Interviewer: This site mixes aromatic rings, acidic side chains and exposed loop backbone, so a binder must cover greasy surface while satisfying the polar groups beside it. The target is a barstar (barnase inhibitor) domain-containing protein from Pseudomonadota, possibly just one domain of it, and the binder is a 78-residue minibinder.

Target sequence: MLETFFHEGSVRPGFDKEFVSIFDGWLGQENLHRLDEVTDDQFQRINEFMRLVHQHHRLMLADIDANTLLQIEDIDAILQSHAESRDKQSSQFTKVVIPGLEAVFTEEWDYTWIVWHKNNGAVEALDPLITNAGLFHWNDAAGVT

Starting binder: MRTIEIVLGNPSEDELVAAMREALREAISNRARVVIEFHKEGVRKNGRPSSDLMRAFEEKAEYISKQSGVEIIVRFAR

Computed backbone of the complex, before any changes:
Amino acid sequence: MLETFFHEGSVRPGFDKEFVSIFDGWLGQENLHRLDEVTDDQFQRINEFMRLVHQHHRLMLADIDANTLLQIEDIDAILQSHAESRDKQSSQFTKVVIPGLEAVFTEEWDYTWIVWHKNNGAVEALDPLITNAGLFHWNDAAGVT
Amino acid sequence: MRTIEIVLGNPSEDELVAAMREALREAISNRARVVIEFHKEGVRKNGRPSSDLMRAFEEKAEYISKQSGVEIIVRFAR
Repeated sequence: MLETFFHEGSVRPGFDKEFVSIFDGWLGQENLHRLDEVTDDQFQRINEFMRLVHQHHRLMLADIDANTLLQIEDIDAILQSHAESRDKQSSQFTKVVIPGLEAVFTEEWDYTWIVWHKNNGAVEALDPLITNAGLFHWNDAAGVT
Repeated sequence: MRTIEIVLGNPSEDELVAAMREALREAISNRARVVIEFHKEGVRKNGRPSSDLMRAFEEKAEYISKQSGVEIIVRFAR
């Protein structure tokens, strides 16, 4: 199952990307300072999103080095505080598989998760959960430059 | 336009991200673009050149460029 989604530690080609973030789109140079102004309450929207997804879907924690996918029973065991997120190395970023949606979540350095998906049905299923958590989502396929 | 050039040998993912963050800070202050050059030996897996690793570095740079609005160009030197 791990090899269905990953090859040599990276998500396989053939997935589309949906970006899920506390920001409403790409920041750009003028707004990049906002990365230094994120509050703990804003960060907790990301954790709430993960809790909502876990309530509706089976989640598997990917460990590339161990070559394992382990079902997440207690989502709070893998969630982190804002301080922990800022202090960890990018090699420790979380990767989660959602088998029922054929989708992968990968954590990024900028308060954004990438949802890697094969079809728009996955995005449609996640949209209300993203919105209810107070987050935004977008993609590059809509002709955004 | 000014260009900020970074040369990396065999970076870990953490070293790459740290170098790019520092380059972004400088690029914004100077209204510059960033060129990141990887030495051939720094883009290896099991002692061999890795196209998957090169692609991963390019994708990371593209992502950071998109978020930051700073032009980032990746080069692989021999």

How do they meet?

Designer: Every complex here is a model, and every binding outcome a prediction drawn from it, with nothing measured. The binder's second helix lies against target W26, W109 and D110, while its first helix reaches the target loop around S90. Each mutation is in the binder, and each mutant is compared with the incumbent, the best design so far.

Interviewer: Binder E13 rests against target S90, and binder I64 against target W109. Is this binder improved by E13Q+I64K?

Designer: It appears not; predicted binding worsens. Q13 only grazes target E8, G9, S10 and S90, while K64 still meets W109. Lysine may be a poorer partner for that ring than isoleucine, but either mutation could be responsible.

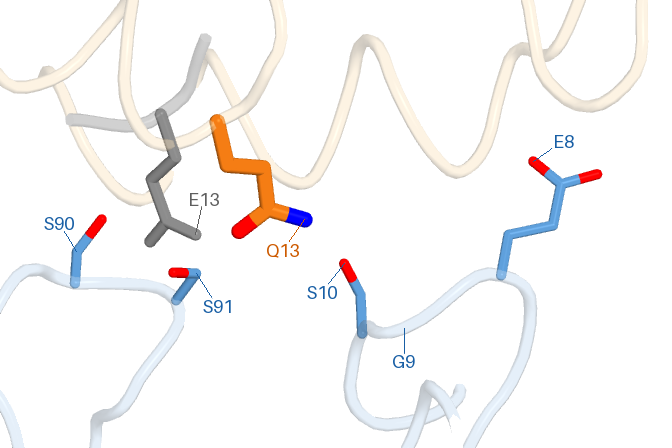
E13Q near target E8, G9, S10, S90 and S91, with the old side chain gray, the new one orange and target residues blue. Here and below, any dashes link polar atoms that lie close in one sampled model; the text counts only contacts that most of the models share.

Interviewer: Binder K66 lies against target W26 and forms a salt bridge with target D140. Explain what E13I+K66F does to binding.

Designer: It is predicted to impair binding severely. The mutant has no reliable placement on the target. Both mutations trade charge for hydrophobic surface, but there are no trustworthy contacts to explain the loss.

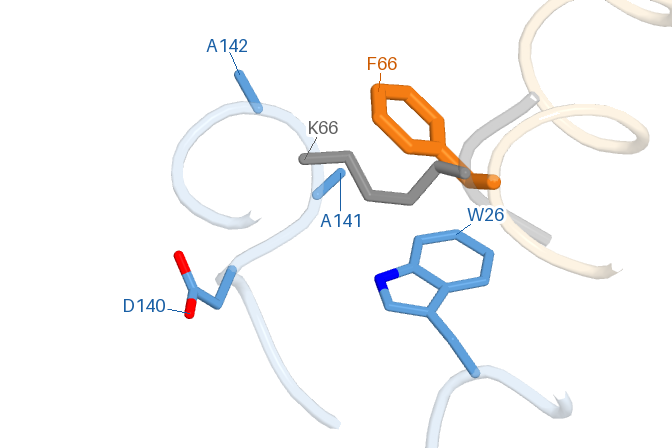
K66F with target W26, D140, A141 and A142.

Interviewer: Binder V70, in the loop after the second helix, touches target Q29. Could E13N+V70Q give a tighter hold?

Designer: No, a looser hold is predicted. Q70 hydrogen-bonds to Q29, and N13 reaches the backbone of target S85 and K88, along with R86, F93 and W109. However, the binder shifts, and its D14 loses contact with target Q89 and the S90 backbone. The new bonds may not repay that rearrangement.

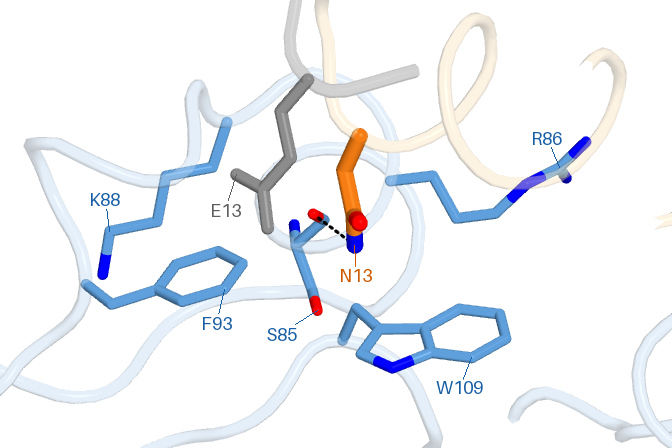
E13N with target S85, R86, K88, F93 and W109, the old binder laid onto the new pose.

Interviewer: Binder S68 ends the second helix against target L32, and both it and G69 hydrogen-bond through their backbones to target Q29. Is the binder improved by S68H+G69T?

Designer: It appears not; predicted binding worsens sharply, and no dependable complex emerges. Histidine may crowd this close approach, or threonine may resist a turn that glycine makes easily.

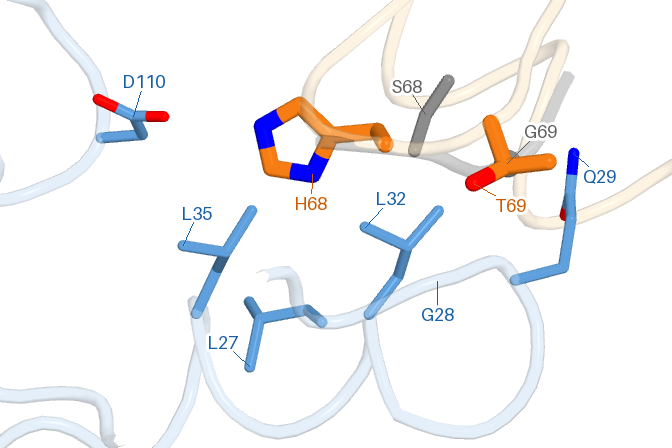
S68H+G69T with target L27, G28, Q29, L32, L35 and D110.

Interviewer: Explain what K66N does alone, given that lysine's contacts with target W26 and D140.

Designer: It leaves predicted binding essentially unchanged, so the incumbent stays. N66 keeps the W26 contact and gives up the salt bridge. That ion pair seems dispensable, perhaps because water competes well for both charges.

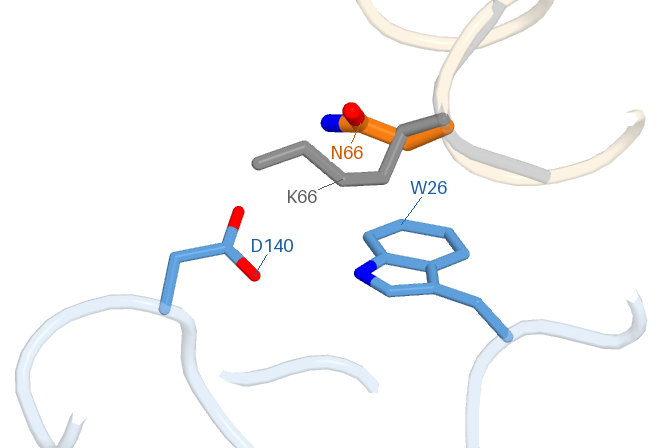
K66N beside target W26 and D140.

Interviewer: Binder A56, on the second helix, just brushes target S10. Could A56H tighten the hold?

Designer: No, the predicted hold stays similar. H56 makes fuller contact with S10, but covering a small polar residue probably earns little. The alanine remains.

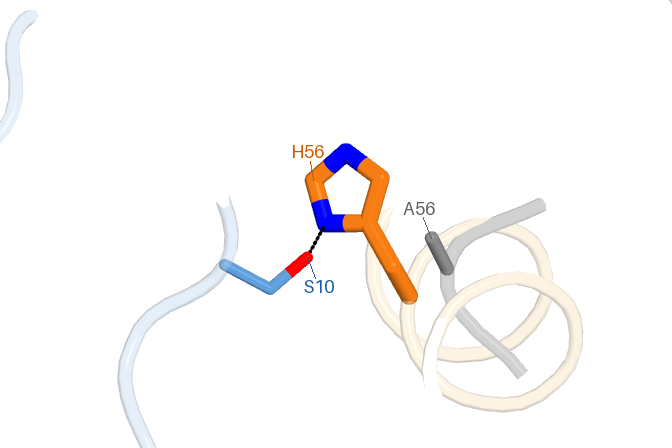
A56H beside target S10.

Interviewer: Binder Q67 sits against target W26, L27 and D110, hydrogen-bonding to D110 and the backbone of L27 and G28. I64 adjoins target W109. Is the binder improved by I64V+Q67H?

Designer: It appears not; predicted binding worsens. V64 still touches W109, and H67 keeps those same partners, though it now bonds to L27 through its own backbone. Glutamine's flexible amide may fit better, or the shorter valine may cover less of the ring.

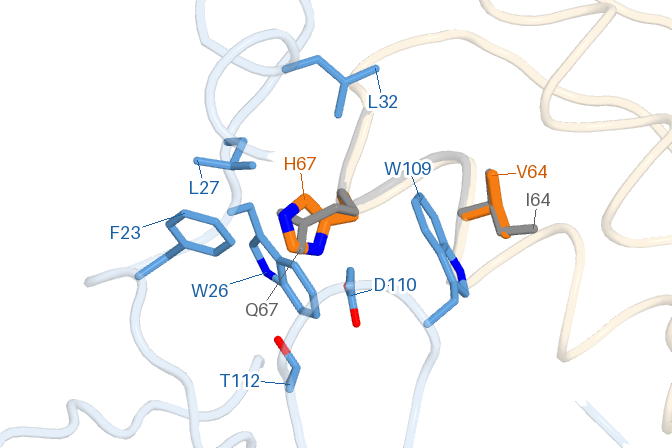
I64V+Q67H among target F23, W26, L27, L32, W109, D110 and T112.

Interviewer: Explain what S68E does, replacing the serine beside target Q29 and L32.

Designer: It greatly impairs predicted binding, leaving the binder's position uncertain. Here position 68 alone is responsible. I infer that a larger side chain cannot fit where the two backbones approach, and a charge next to leucine may add to the cost.

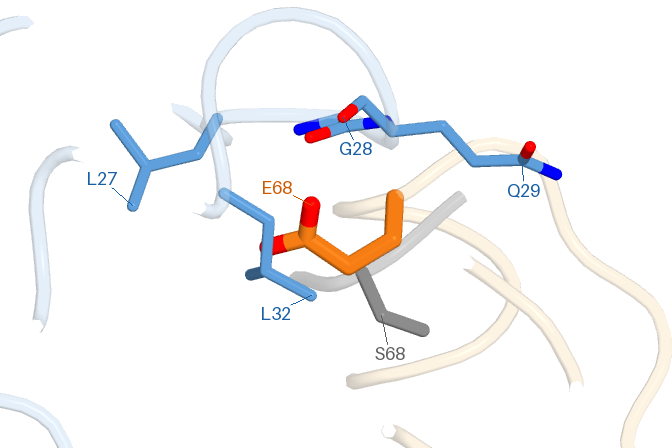
S68E with target L27, G28, Q29 and L32, the mutant laid onto the earlier design's pose.

Interviewer: Binder D14, on the first helix, touches target Q89 and hydrogen-bonds to target S90 and S91. Could D14E+S68N, which also replaces the serine by L32, give a tighter hold?

Designer: No, a far looser one is predicted, without a credible docked arrangement. Asparagine is neutral but still larger than serine, which fits crowding at 68. The longer acid at 14 could also contribute.

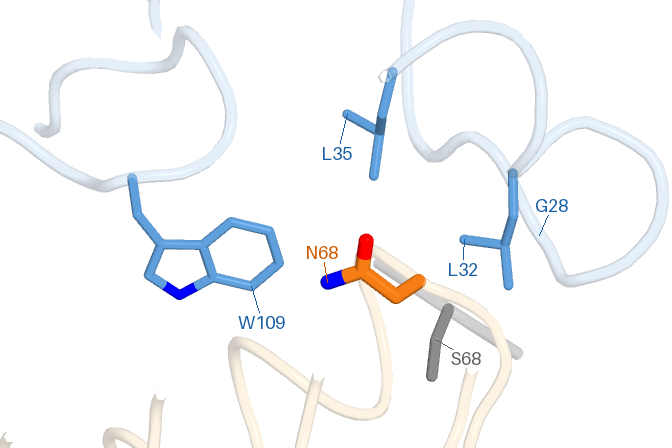
S68N with target G28, L32, L35 and W109.

Interviewer: Is the binder improved by E13L, at the glutamate touching target S90?

Designer: It appears not; predicted binding hardly changes, and the incumbent stands. L13 merely skims S90, and the salt bridge from binder K66 to target D140 disappears. In this design, the charge at 13 seems to contribute little.

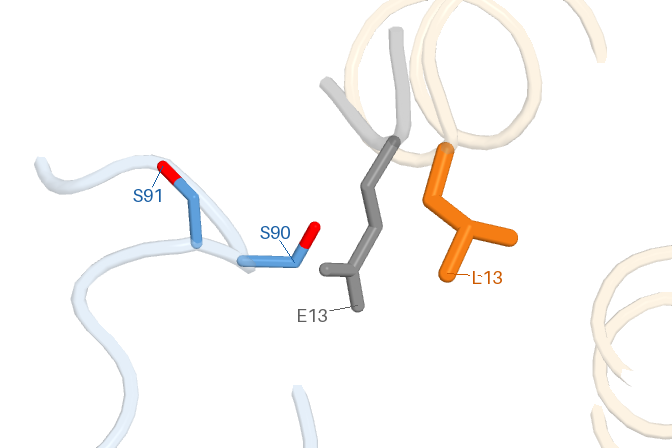
E13L near target S90 and S91.

Interviewer: Binder N30, on the first helix, has no lasting target contact, while K45, in a loop, leans on target E8. Explain what N30Q+K45Y does.

Designer: It greatly enhances predicted binding, and this mutant becomes the incumbent. Y45 lies against E8, Q30 stays clear of the target, and binder D14 trades a hydrogen bond to target S90 for closer contact with S91. A broad ring may cover E8 better than a flexible lysine. Still, glutamine could help by stabilizing the helix, so the credit belongs to the pair.

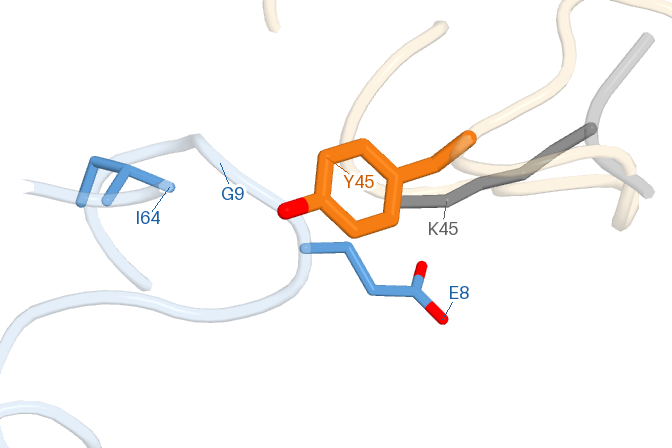
K45Y with target E8, G9 and I64.

Interviewer: Now binder Y45 touches target E8, and E13 still touches target S90. Could E13V+Y45L tighten the hold?

Designer: No, the predicted hold is much looser. L45 still meets E8, but V13 makes no steady contact, and binder D14 loses its grip on target Q89 and S91. Leucine may be an inadequate substitute for the ring, or valine, a poor helix former, may unsettle its neighbor.

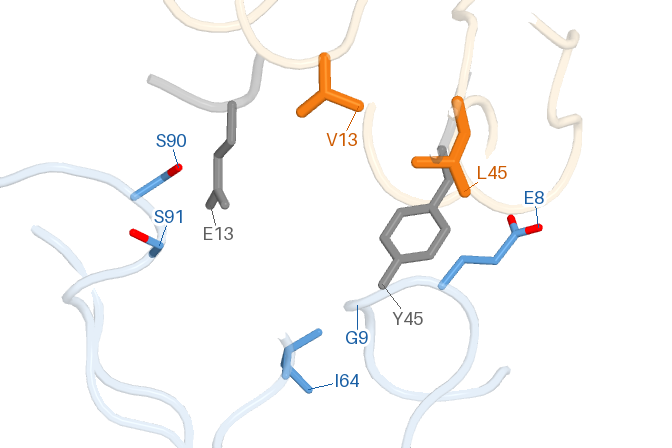
E13V+Y45L with target E8, G9, I64, S90 and S91.

Interviewer: Binder K60, on the second helix, forms a salt bridge with target E108. Is the binder improved by Y45N+K60R, changing both that lysine and the tyrosine on E8?

Designer: It appears not; predicted binding falls steeply. R60 keeps the bridge, but N45 scarcely reaches E8. Binder S50 also loses its hydrogen bond to E8, and V17 its contact with target S90. This again suggests that the ring matters, though arginine may share the blame.

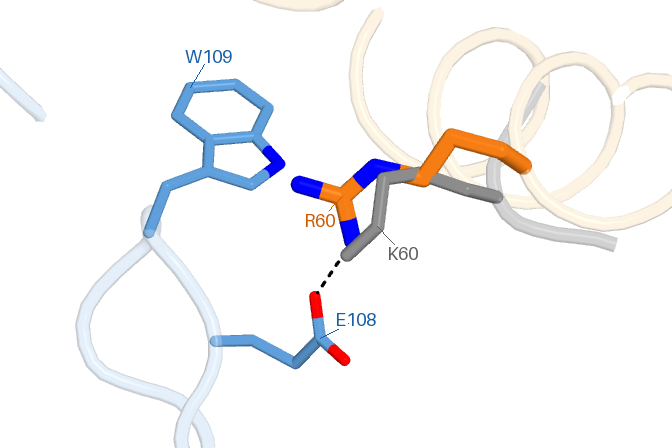
K60R beside target E108 and W109.

Interviewer: Explain what A56E+K66E does, where the alanine brushes target S10 and the lysine meets target W26 and D140.

Designer: It strongly impairs predicted binding. E56 gains a hydrogen bond to S10, while E66 keeps W26 and loses D140. Since K66N tolerated losing the bridge, I suspect repulsion: both mutations bring negative charge toward an already acidic surface.

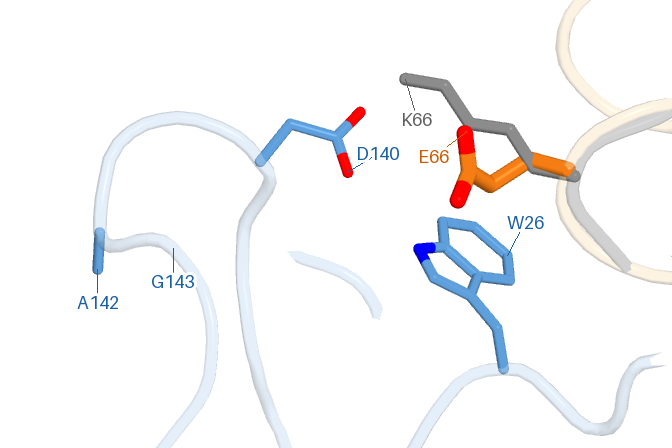
K66E with target W26, D140, A142 and G143.

Interviewer: Binder S50, in a loop, hydrogen-bonds to target E8, and S68 nestles by target Q29 and L32. Could S50K+S68L give a tighter hold?

Designer: No, a far looser hold is predicted, and the binder finds no convincing position. Even a hydrophobic replacement at 68 fares like the others, pointing to size, although S50K clouds that reading.

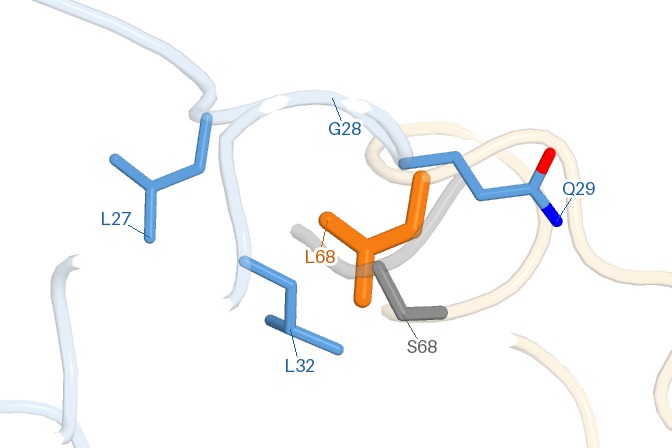
S68L with target L27, G28, Q29 and L32.

Interviewer: Binder K60 and K66 pair with target E108 and D140, respectively. Is the binder improved by K60R+K66Q?

Designer: It appears not; predicted binding worsens. R60 retains its salt bridge, and Q66 touches target W26 and hydrogen-bonds to D140. Elsewhere, binder Y63 loses target I114, and V70 loses target Q29. With an amide tolerated at 66 earlier, the bulkier arginine is a plausible culprit, but it is never tested alone.

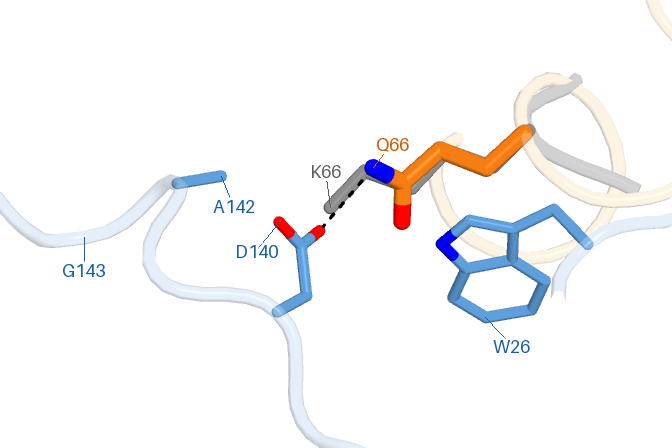
K66Q with target W26, D140, A142 and G143.

Interviewer: Binder R55, on the second helix, makes only glancing contact with target P13. Explain what R55Y does.

Designer: It impairs predicted binding. Y55 finds no steady partner. Binder E59 gains a salt bridge with target K17, but binder E13 and D14 lose contacts at target S90 and S91. The contacts don't explain that distant effect, though losing a positive charge may be unhelpful against this acidic target.

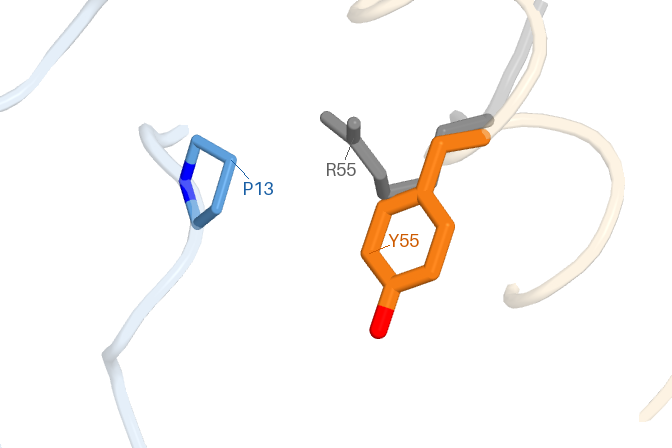
R55Y near target P13.

Interviewer: On the first helix, binder D14 touches target Q89 and hydrogen-bonds to S90 and S91, while R21 lies against target W109. Could D14S+R21K tighten the hold?

Designer: Yes, a tighter hold is predicted, making this the incumbent. K21 stays on W109, and S14 only lightly touches target K88, Q89, S91 and F93. Binder E13 leaves S90 to meet target F93 and form a salt bridge with K95, despite nearing E108. Smaller side chains may let the helix settle differently, but neither mutation is isolated.

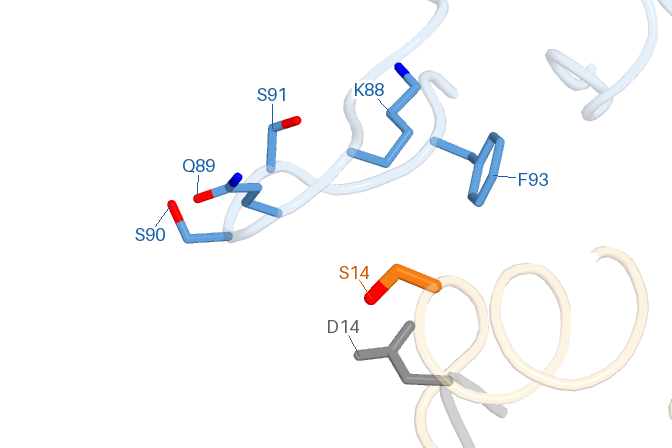
D14S with target K88, Q89, S90, S91 and F93.

Interviewer: Binder D52, on the second helix, touches and hydrogen-bonds to target H7, and sits near target E8. Is the binder improved by D52A?

Designer: It appears so; predicted binding strengthens, and the mutation is kept. A52 rests against E8. Binder Y45 now reaches target I64, Y63 regains target I114, and S14 bonds to the target's S91 backbone. Relieving repulsion between neighboring acids probably outweighs the lost hydrogen bond.

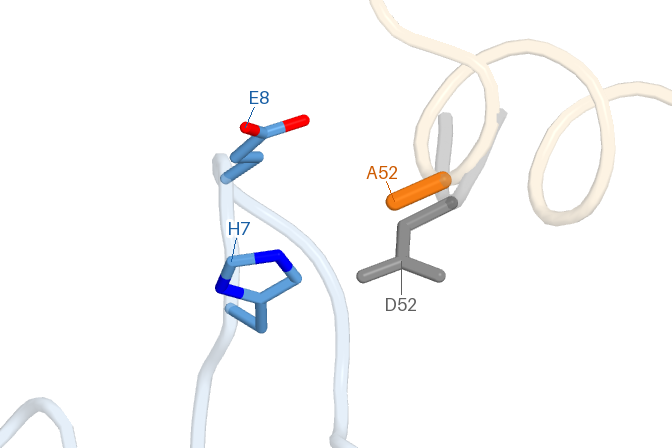
D52A beside target H7 and E8.

Interviewer: Which design comes out best overall?

Designer: That last mutant, carrying D14S+R21K+N30Q+K45Y+D52A. Its modeled interface is confident, and it is predicted to bind far better than the start.

Final binder: MRTIEIVLGNPSESELVAAMKEALREAISQRARVVIEFHKEGVRYNGRPSSALMRAFEEKAEYISKQSGVEIIVRFAR

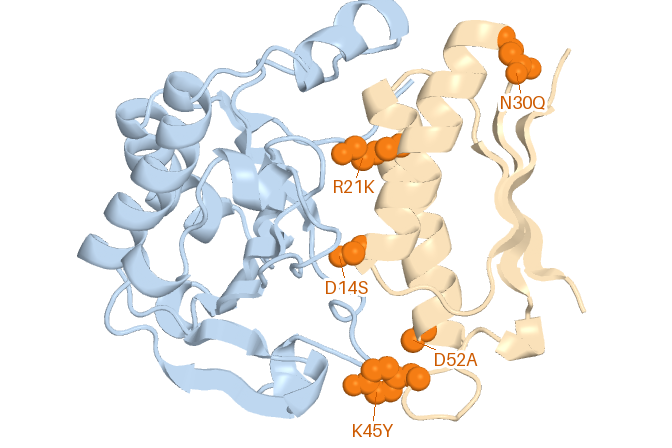
The whole final complex, with the target pale blue, the binder pale orange and the side chains that differ from the start as orange spheres.

Interviewer: So what does this target want from a binder?

Designer: The predictions favor a core built on the binder's second helix. Y63, never varied, lays its ring against target F19, W26, W109 and I114. Both it and Q67 hydrogen-bond to target D110, and Q67 also engages the backbone of L27 and G28. Hydrophobic I64 covers target W109, K60 pairs with target E108, and small S68 and G69 allow a close approach to target Q29.

Around target E8, they favor tyrosine at binder 45, serine at 50 and a small, uncharged residue at 52. On the first helix, the best design has V17 and K21 against target W109, a compact S14 bonding to loop backbone, and E13 paired with target K95.

They disfavor enlarging 68, replacing the ring at 45 and adding acids at 56 and 66 together, though much of that evidence comes from paired mutations. An extra hydrogen bond is no guarantee of better predicted binding, and one that holds an acid beside target E8 seems worth giving up.